Minibinder design against transcription elongation factor 1 homolog

The surface of transcription elongation factor 1 homolog covered by the binder consisted mainly of an acid-rich helix and a neighbouring loop, with hydrophobic side chains between them. The 90-residue binder met it with its first and third helices and its N-terminal loop. Every structure and effect on binding below was computed by a predictive model, and none was measured.

Target sequence: MGKRKSRTKPPPKKRLDKLDMVFNCPFCNHEKTVDCLFDRGNKIAELSCGVCKESYNTSINNLTEAVDVYSEWIDECERANDFEDPA

Starting binder: GPARLRRRLAGLKRFFEASGQTFYEYGLRVFRAHGRSVRRLERIKREMDAVADEAEANAGASYRVQMRIMRKFRRLEKRMLRLARRVKAQ

Computed backbone of the complex, before any changes:
Amino acid sequence: MGKRKSRTKPPPKKRLDKLDMVFNCPFCNHEKTVDCLFDRGNKIAELSCGVCKESYNTSINNLTEAVDVYSEWIDECERANDFEDPA
Amino acid sequence: GPARLRRRLAGLKRFFEASGQTFYEYGLRVFRAHGRSVRRLERIKREMDAVADEAEANAGASYRVQMRIMRKFRRLEKRMLRLARRVKAQ
């Protein structure tokens, strides 16, 4: 009859030819704490820091990579600081 | 939103070190995976480190000076990203 061994579970379904990268958080400065999640069906990606919980959502296309989303997040940080100068 | 992003930035040097290291590590992984010399990336990284030092030296400067330094740093990060994209496209 069937045997259940907790050590036998399917491996994660990752593509070995992809560059997996977890990013550094520019708000809390913890290394490798920012993950990028893709929702290709809704054409949205989300970055989030597991430590400070800062997050960013943006529209994506079929060619968008996680590093592109991260770069856009940094651009928005730059833009936010530029527009709110108190003189 | 934008106001939240501004208020949550760390000091510029620390901000640059976090984001700059991220783009540098990405560039290194792409170049190495394609058998490319990383010398150009290392040169850009040294330029980024110099800009981060400039940001620290100007931590008390006006916002306009600090934003100029931030834009300089962003140009270097985008240069790294563009180089990595060109290598991946080969």

A script chose the changes. Each candidate was built from, and compared with, the best design so far, called the reference, which was initially the starting binder. All changes were made in the binder.

Candidate 1. When S19N, Q21N, E25L and R85Y were applied, predicted contact with the target weakened greatly. On helix 1, binder N19 gained a hydrogen bond to target Y70, L25 grazed target L19, and position 21 stayed out of contact. On helix 3, binder R85 gave up its salt bridge to target D68, and the tyrosine lay against target L63 instead. The binder shifted, and its F15 left target I74. Losing a charge pair and hydrophobic packing may have outweighed the new bond.

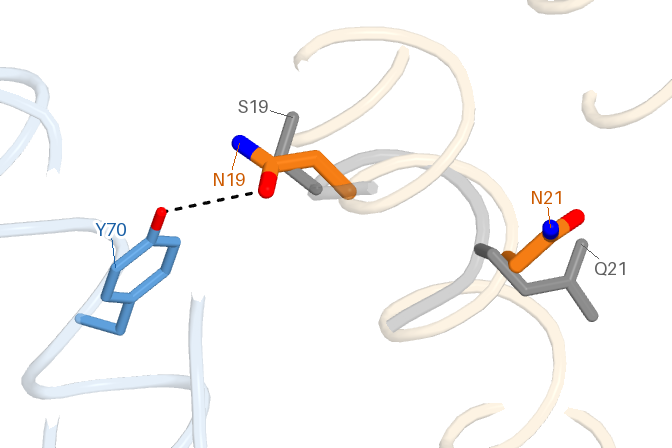
S19N and Q21N near target Y70, with the old binder laid onto the new pose; old side chains are gray, new ones orange and target residues blue. Dashes in these pictures mark polar contacts in a single prediction; some don't hold up in repeat predictions, and the text doesn't count them.

Candidate 2. With R8K, F23Q and Y26M, the modelled interface was much poorer than that of the reference. No reliable placement of the binder emerged. In the reference, binder R8 had touched target F27 and paired with target E54. Binder F23 had rested on target Y70, S71 and I74, while binder Y26 had covered target M21 and V67 and hydrogen-bonded to target E65. Removing both rings from helix 1 plausibly stripped away much of its fit.

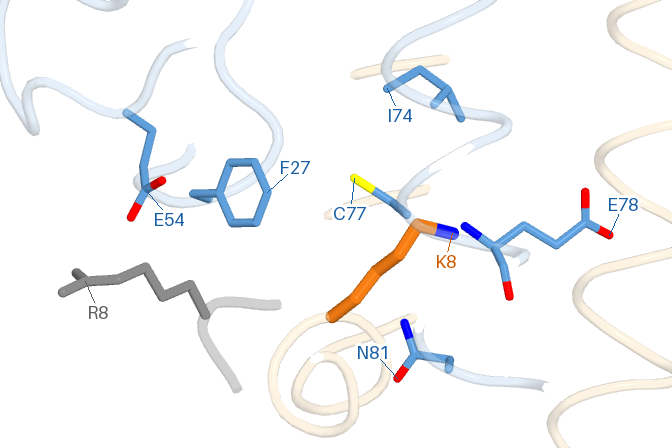
R8K by target F27 and E54, with the variant laid onto the earlier design's pose.

Candidate 3. For the F23Y, E25N and R29I variant, predicted affinity fell steeply. Binder Y23 kept target Y70 and S71 and hydrogen-bonded to the latter's backbone, but no longer packed against target I74. Binder N25 and I29 only brushed target M21, and binder R6 came off target E84. The added hydroxyl may have drawn the ring away from a nonpolar partner, though its effect was not isolated.

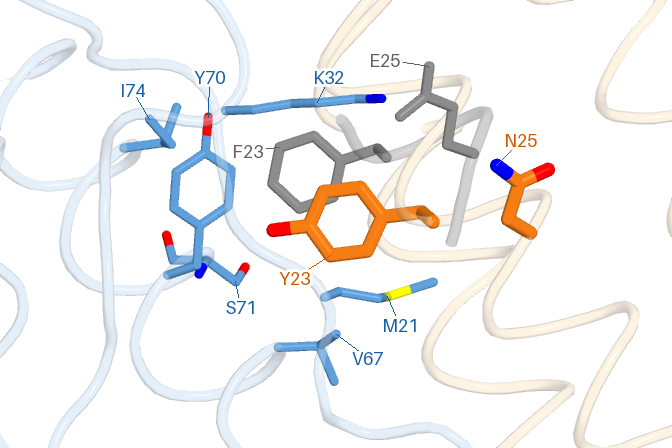
F23Y and E25N with target M21, Y70, S71 and I74.

Candidate 4. After R6Q, R64L and L81K, the binder showed a large loss in computed affinity. Binder R6, in the N-terminal loop, had lain against target N81 and held target E84 by a salt bridge and a backbone hydrogen bond. Glutamine kept none of this, and binder L64 lost a faint contact with target D85. Binder K81 retained target V67 and added target S71 and a salt bridge to target D68. The pose moved, however, and the loop's hold on target F27 and C77 loosened, which may have cancelled that benefit.

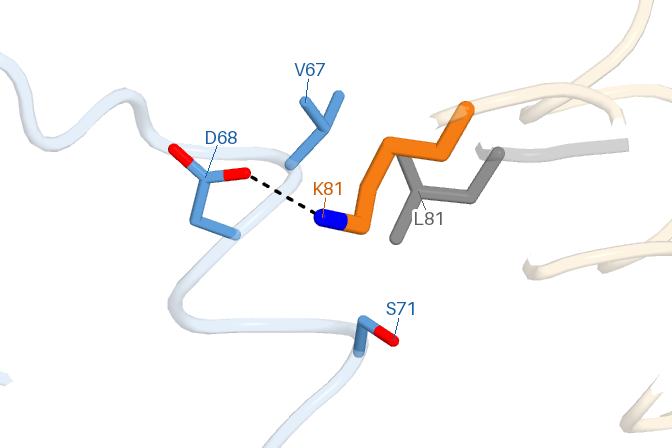
L81K with target V67, D68 and S71.

Candidate 5. Following A10E, Y63F and R71L, the complex showed severely impaired predicted binding. Binder position 10 made no steady contact in either form. On helix 3, binder Y63 had touched target D85, which phenylalanine did not. Binder R71 exchanged its salt bridge with target D82 for leucine packing on target F83, and the binder shifted. Removing polar groups while adding negative charge probably suited this acidic stretch poorly.

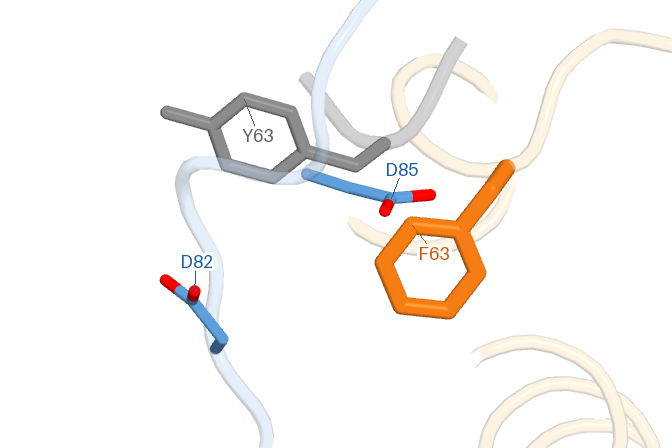
Y63F near target D82 and D85.

Candidate 6. When R4V, F23M and R74Q were introduced, the expected association with the target became far weaker. The model could not settle on a complex. Binder R4 had paired with target E54. Binder R74 had spanned the target helix, hydrogen-bonding to S71, lying along I74 and E78 and forming a salt bridge with D75. Glutamine is shorter and uncharged, and methionine lacks the flat face of binder F23, so several anchors were probably lost together.

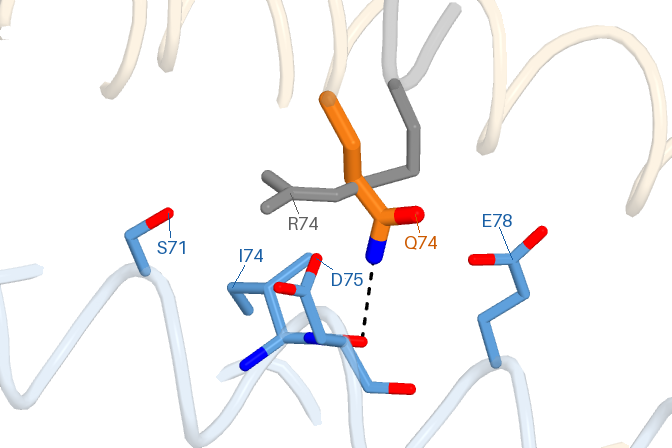
R74Q with target S71, I74, D75 and E78.

Candidate 7. With S19T, L28E and Y63D, the predicted interface was worse than the reference's. Binder T19 made only glancing contacts with target N24 and Y70, and position 28 stayed clear of the target. Binder D63 lost the tyrosine's contact with target D85, possibly through repulsion between like charges. In the shifted pose, binder R74 gained a salt bridge to target E78, but binder F15 left target I74 and binder F23 left target S71.

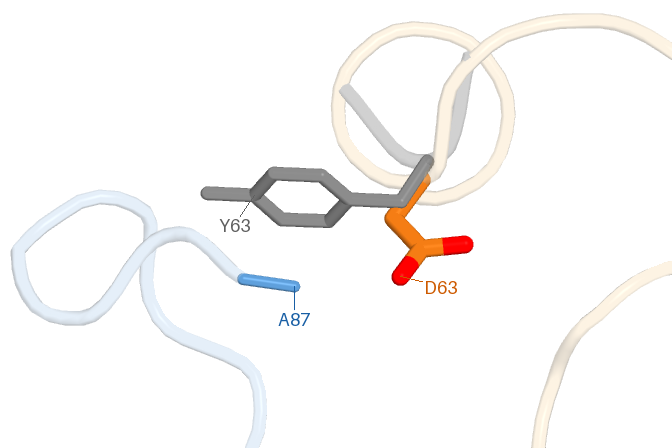
Y63D near target A87, with the old binder laid onto the new pose.

Candidate 8. For the R6K, A18H, E25D and V30P variant, computed affinity dropped sharply. No dependable pose was found. Lysine kept the charge of binder R6 but lacked the forked head that had engaged target E84. Binder A18 had only skimmed target N24, and binder E25 and V30 had had no steady partners. Proline within helix 1 could have distorted the helix, so the damage need not have begun at a contact.

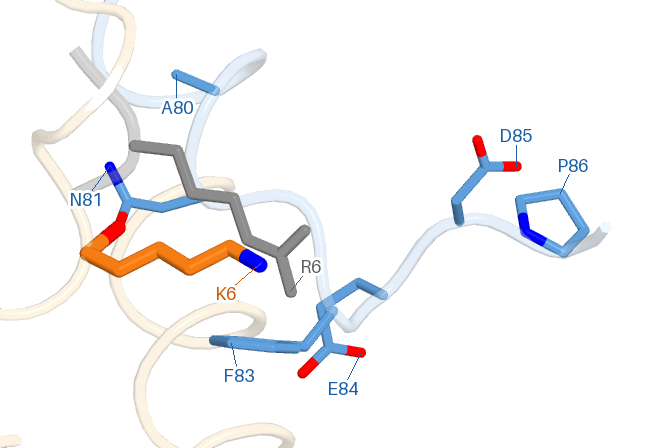
R6K with target N81, F83 and E84.

Candidate 9. After S19Y, R29N, R64L and K78L, the binder lost much of its predicted affinity. Its position on the target became uncertain. Binder S19 had sat just off target Y70 and I74, where a tyrosine may have been too bulky. Binder K78 had formed a salt bridge with target D75, which leucine cannot do. The two replaced arginines had touched the target only lightly, but their removal further reduced the positive charge facing an acidic surface.

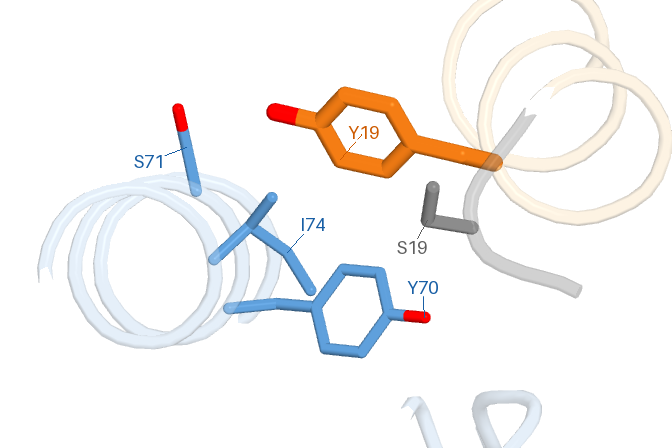
S19Y with target Y70, S71 and I74.

Candidate 10. Following P2D, R8E, F23K and K88R, modelled binding was heavily impaired. No convincing arrangement of the chains resulted. Binder P2 had rested on target A80. R8E put an acid where the binder had paired with target E54, and F23K put a charge against the largely nonpolar patch at target Y70 and I74. Either seemed a likelier cause than K88R, which preserved the charge that had met target E65.

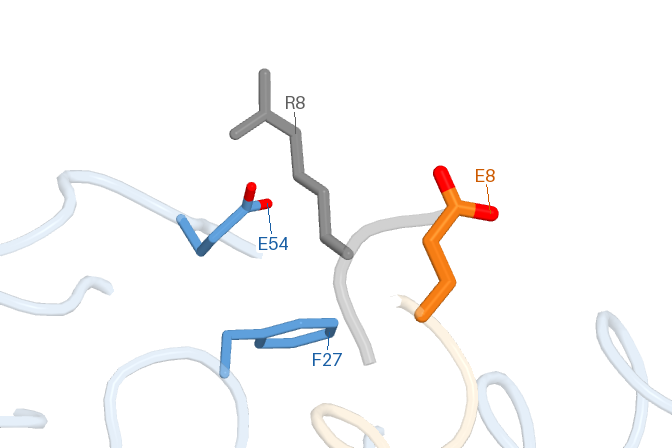
R8E by target F27 and E54, with the variant laid onto the earlier design's pose.

Candidate 11. When P2V, Y26F and R74A were applied, predicted contact with the target became much weaker. The binder could not be placed with confidence. Valine replaced the proline that had touched target A80. Y26F removed the hydroxyl that had bonded to target E65, and R74A removed nearly all of the side chain that had reached target S71, I74, D75 and E78. Together with candidate 6, this suggested a need for binder R74, although neither changed it alone.

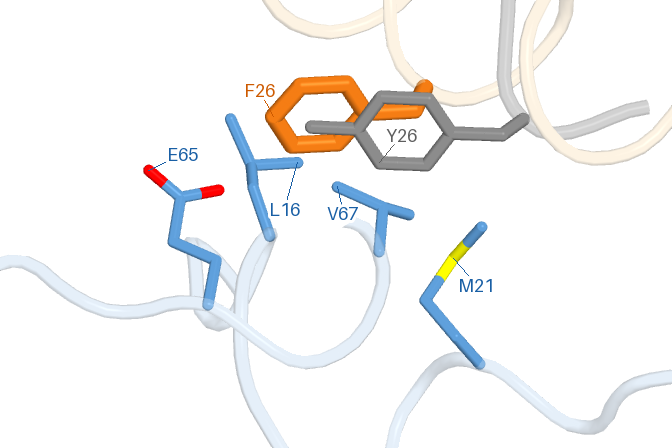
Y26F with target M21, E65 and V67.

Candidate 12. With R6Y, R8H, A18Q and V30I, the computed interface was far inferior to the reference's. The binder moved. Its Y6 met target P26 instead of target N81 and E84, and its H8 merely grazed target N29, giving up target F27 and E54. Binder Q18 and R14 picked up target E31, while I30 touched nothing steadily. These new contacts apparently did not make up for the lost arginine pairings and the departure of binder F15 from target I74.

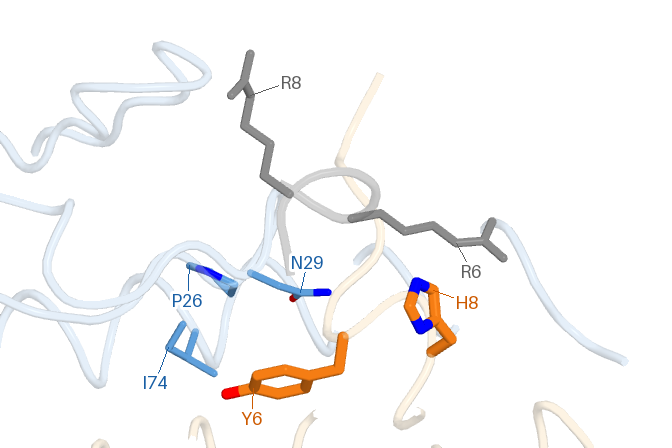
R6Y and R8H with target P26, N29 and I74, the old binder laid onto the new pose.

Candidate 13. For the A10N, Q21S, A33E and R85K variant, predicted affinity rose. Binder R85 had paired with target D68, whereas K85 bridged both target D68 and E65. Binder S21 brushed target N24, and positions 10 and 33 remained out of contact. Binder L5 gained a backbone hydrogen bond to target N81 and binder K88 packed against target E65, although binder R6 left target E84 and binder R8 left target F27. The double pairing was a plausible but unisolated cause. All four changes passed into the new reference.

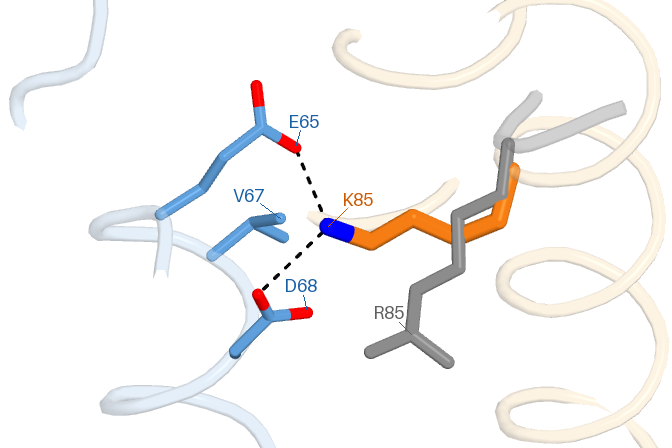
R85K with target E65, V67 and D68.

Candidate 14. After R4I, R6D and R7V, the binder's expected affinity was about equal to that of the reference. By now these loop arginines only skimmed the target, around F27, E54, N81 and F83. Binder I4 lightly touched target F27 and A80, while D6 and V7 had no steady partners. There was probably little to lose here, unlike in earlier candidates that replaced a firmly engaged R6. The changes were not kept.

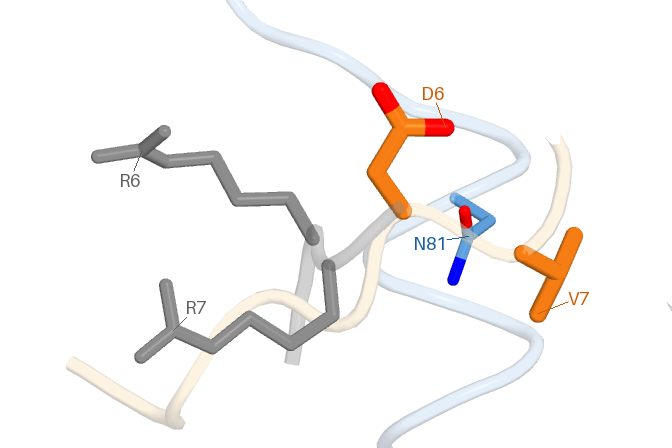
R6D and R7V near target N81, with the old binder laid onto the new pose.

Candidate 15. Following F15W, S21K and R64K, predicted binding was essentially unchanged. Binder F15 had packed on target P26, I74 and C77, and tryptophan kept P26 and C77 but lost I74. Binder K21 formed a salt bridge with target E31, binder K64 lost a marginal contact with target E84, and binder L5 lost its bond to target N81. Gains and losses may have balanced, and the reference stood.

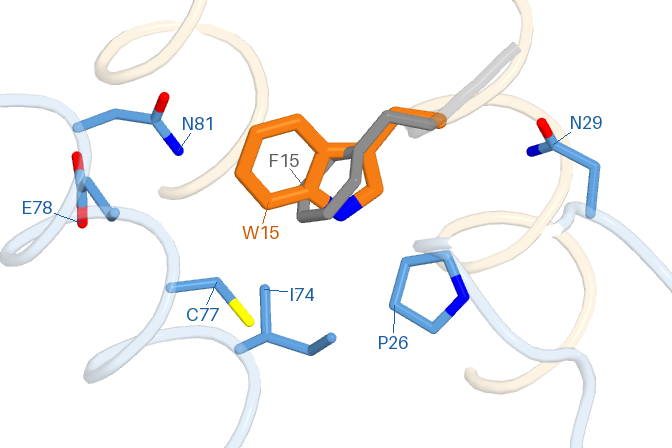
F15W with target P26, I74 and C77.

Candidate 16. When F15W, T22Q and E77K were combined, modelled contact with the target weakened markedly. Binder W15 touched target C25, P26, N29 and I74 in a shifted pose, and binder K77 bonded to target S71 and D75. Binder Q22 kept target F23 but lost the threonine's packing on target Y70 and its hydrogen bond to the backbone of target N24. Binder S19 and E25 also lost their partners. Since F15W had been tolerated in candidate 15, suspicion fell on its companions, particularly the longer side chain at position 22.

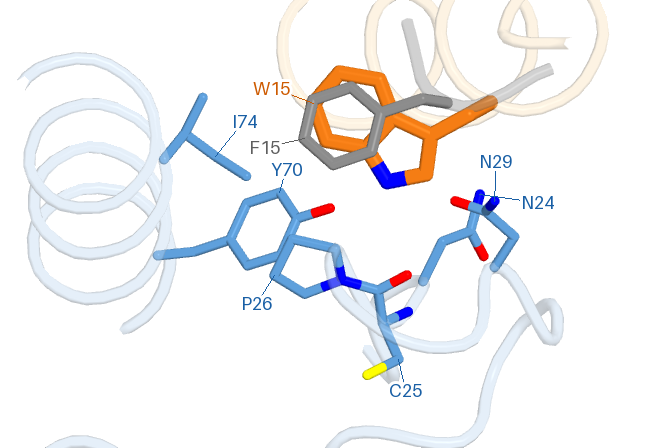
F15W with target C25, P26, N29 and I74, the old binder laid onto the new pose.

Candidate 17. With A3N, L5V, F23W and M67H, the predicted interface was much worse than the reference's. Binder N3 stayed peripheral, and V5 touched target F27 and C77 but lost the backbone bond to target N81. Binder W23 kept target V67 and Y70 but not S71, and H67 barely reached target N81, against which methionine had packed. The binder shifted and its F15 left target P26, I74 and C77, perhaps because the larger ring at position 23 displaced helix 1.

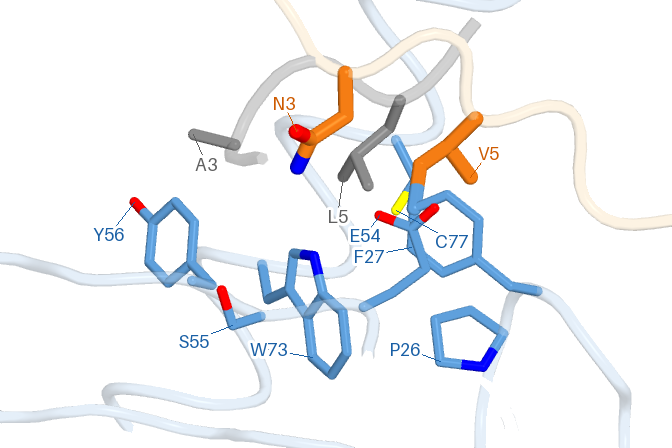
L5V and A3N with target F27, W73 and C77.

Candidate 18. For the L5I, R29Y and K88I variant, computed affinity fell a long way. No trustworthy pose remained. Binder L5 had lain on target C77 and bonded through its backbone to target N81, and the branching of isoleucine may have fitted less well. Tyrosine removed the charge of binder R29 near target D20, and isoleucine at binder position 88 could not keep the salt bridge to target E65.

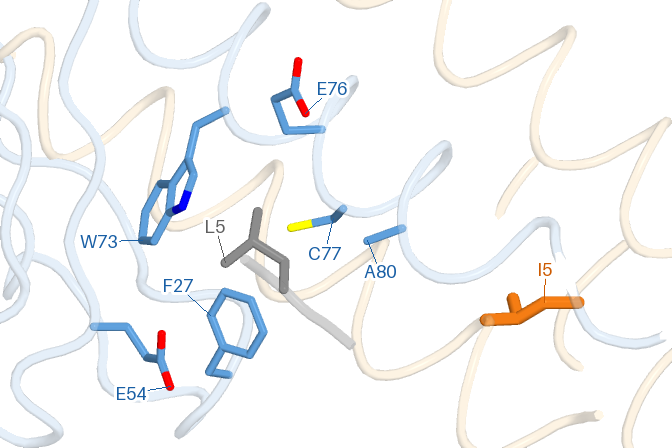
L5I with target F27, C77 and A80, the variant laid onto the earlier design's pose.

Candidate 19. After L9P, F16L and V38P, the binder showed a gain in predicted affinity. None of these positions steadily touched the target before or after, so their contacts did not explain the result. Elsewhere, binder S21 gained a hydrogen bond to target N24 and binder M67 packed on target E78, while binder L5 lost its bond to target N81 and binder S19 left target Y70. Both prolines lay in loops and may have helped by restricting the backbone. All three changes were kept.

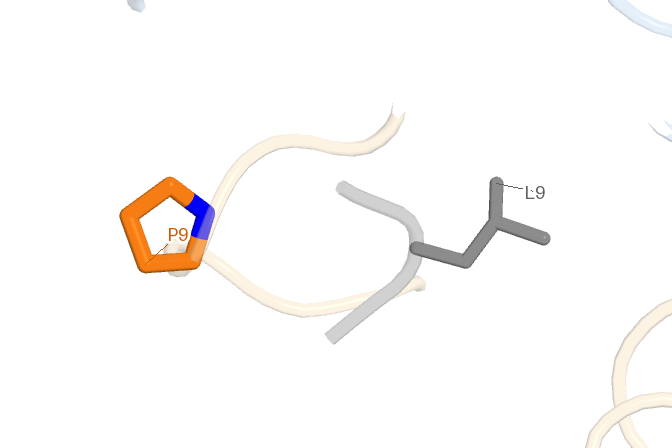
L9P, with the old binder laid onto the new pose and no target residue close enough to draw.

Candidate 19 was the best design overall, carrying L9P, A10N, F16L, Q21S, A33E, V38P and R85K. Its complex was modelled with confidence, and its predicted binding was far better than that of the starting binder.

Final binder: GPARLRRRPNGLKRFLEASGSTFYEYGLRVFREHGRSPRRLERIKREMDAVADEAEANAGASYRVQMRIMRKFRRLEKRMLRLAKRVKAQ

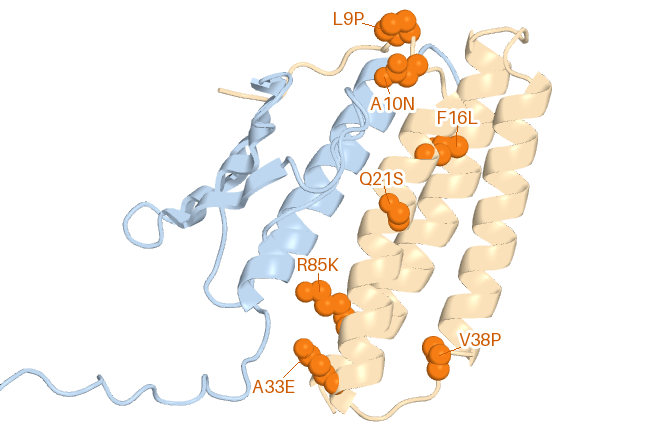
The whole final complex, with the target pale blue, the binder pale orange and side chains that differ from the start as orange spheres.

The predictions favored a hydrophobic centre with positive charge around it, though no change was tested alone. On helix 1, binder F15 covered target P26, F27, I74 and C77, and binder F23 covered target V67, Y70, S71 and I74. Tryptophan was tolerated once at position 15, but every candidate replacing binder F23 fared much worse. Small polar side chains at binder positions 21 and 22 hydrogen-bonded to target N24, and binder Y26 offered a ring to target V67 and a hydroxyl to target E65.

On helix 3, the predictions favored long basic side chains facing the target's acids: binder R71 at target D82, binder R74 and K78 at target D75, binder K85 at target E65 and D68, and binder K88 at target E65. Binder Y63, M67 and M70 lay along the target helix between C77 and N81, and binder L81 rested on target V67. At the edge, binder R29 and E25 paired with target D20 and K32. The N-terminal loop's contacts varied between designs, ending with binder R6 on target E54 and binder R8 on target F27.

The predictions disfavored candidates that neutralised engaged basic residues, placed acids opposite acids, enlarged binder S19 or T22, or put proline inside helix 1. Extra contacts at the rim generally did not compensate when the aromatic side chains of helix 1 were unseated.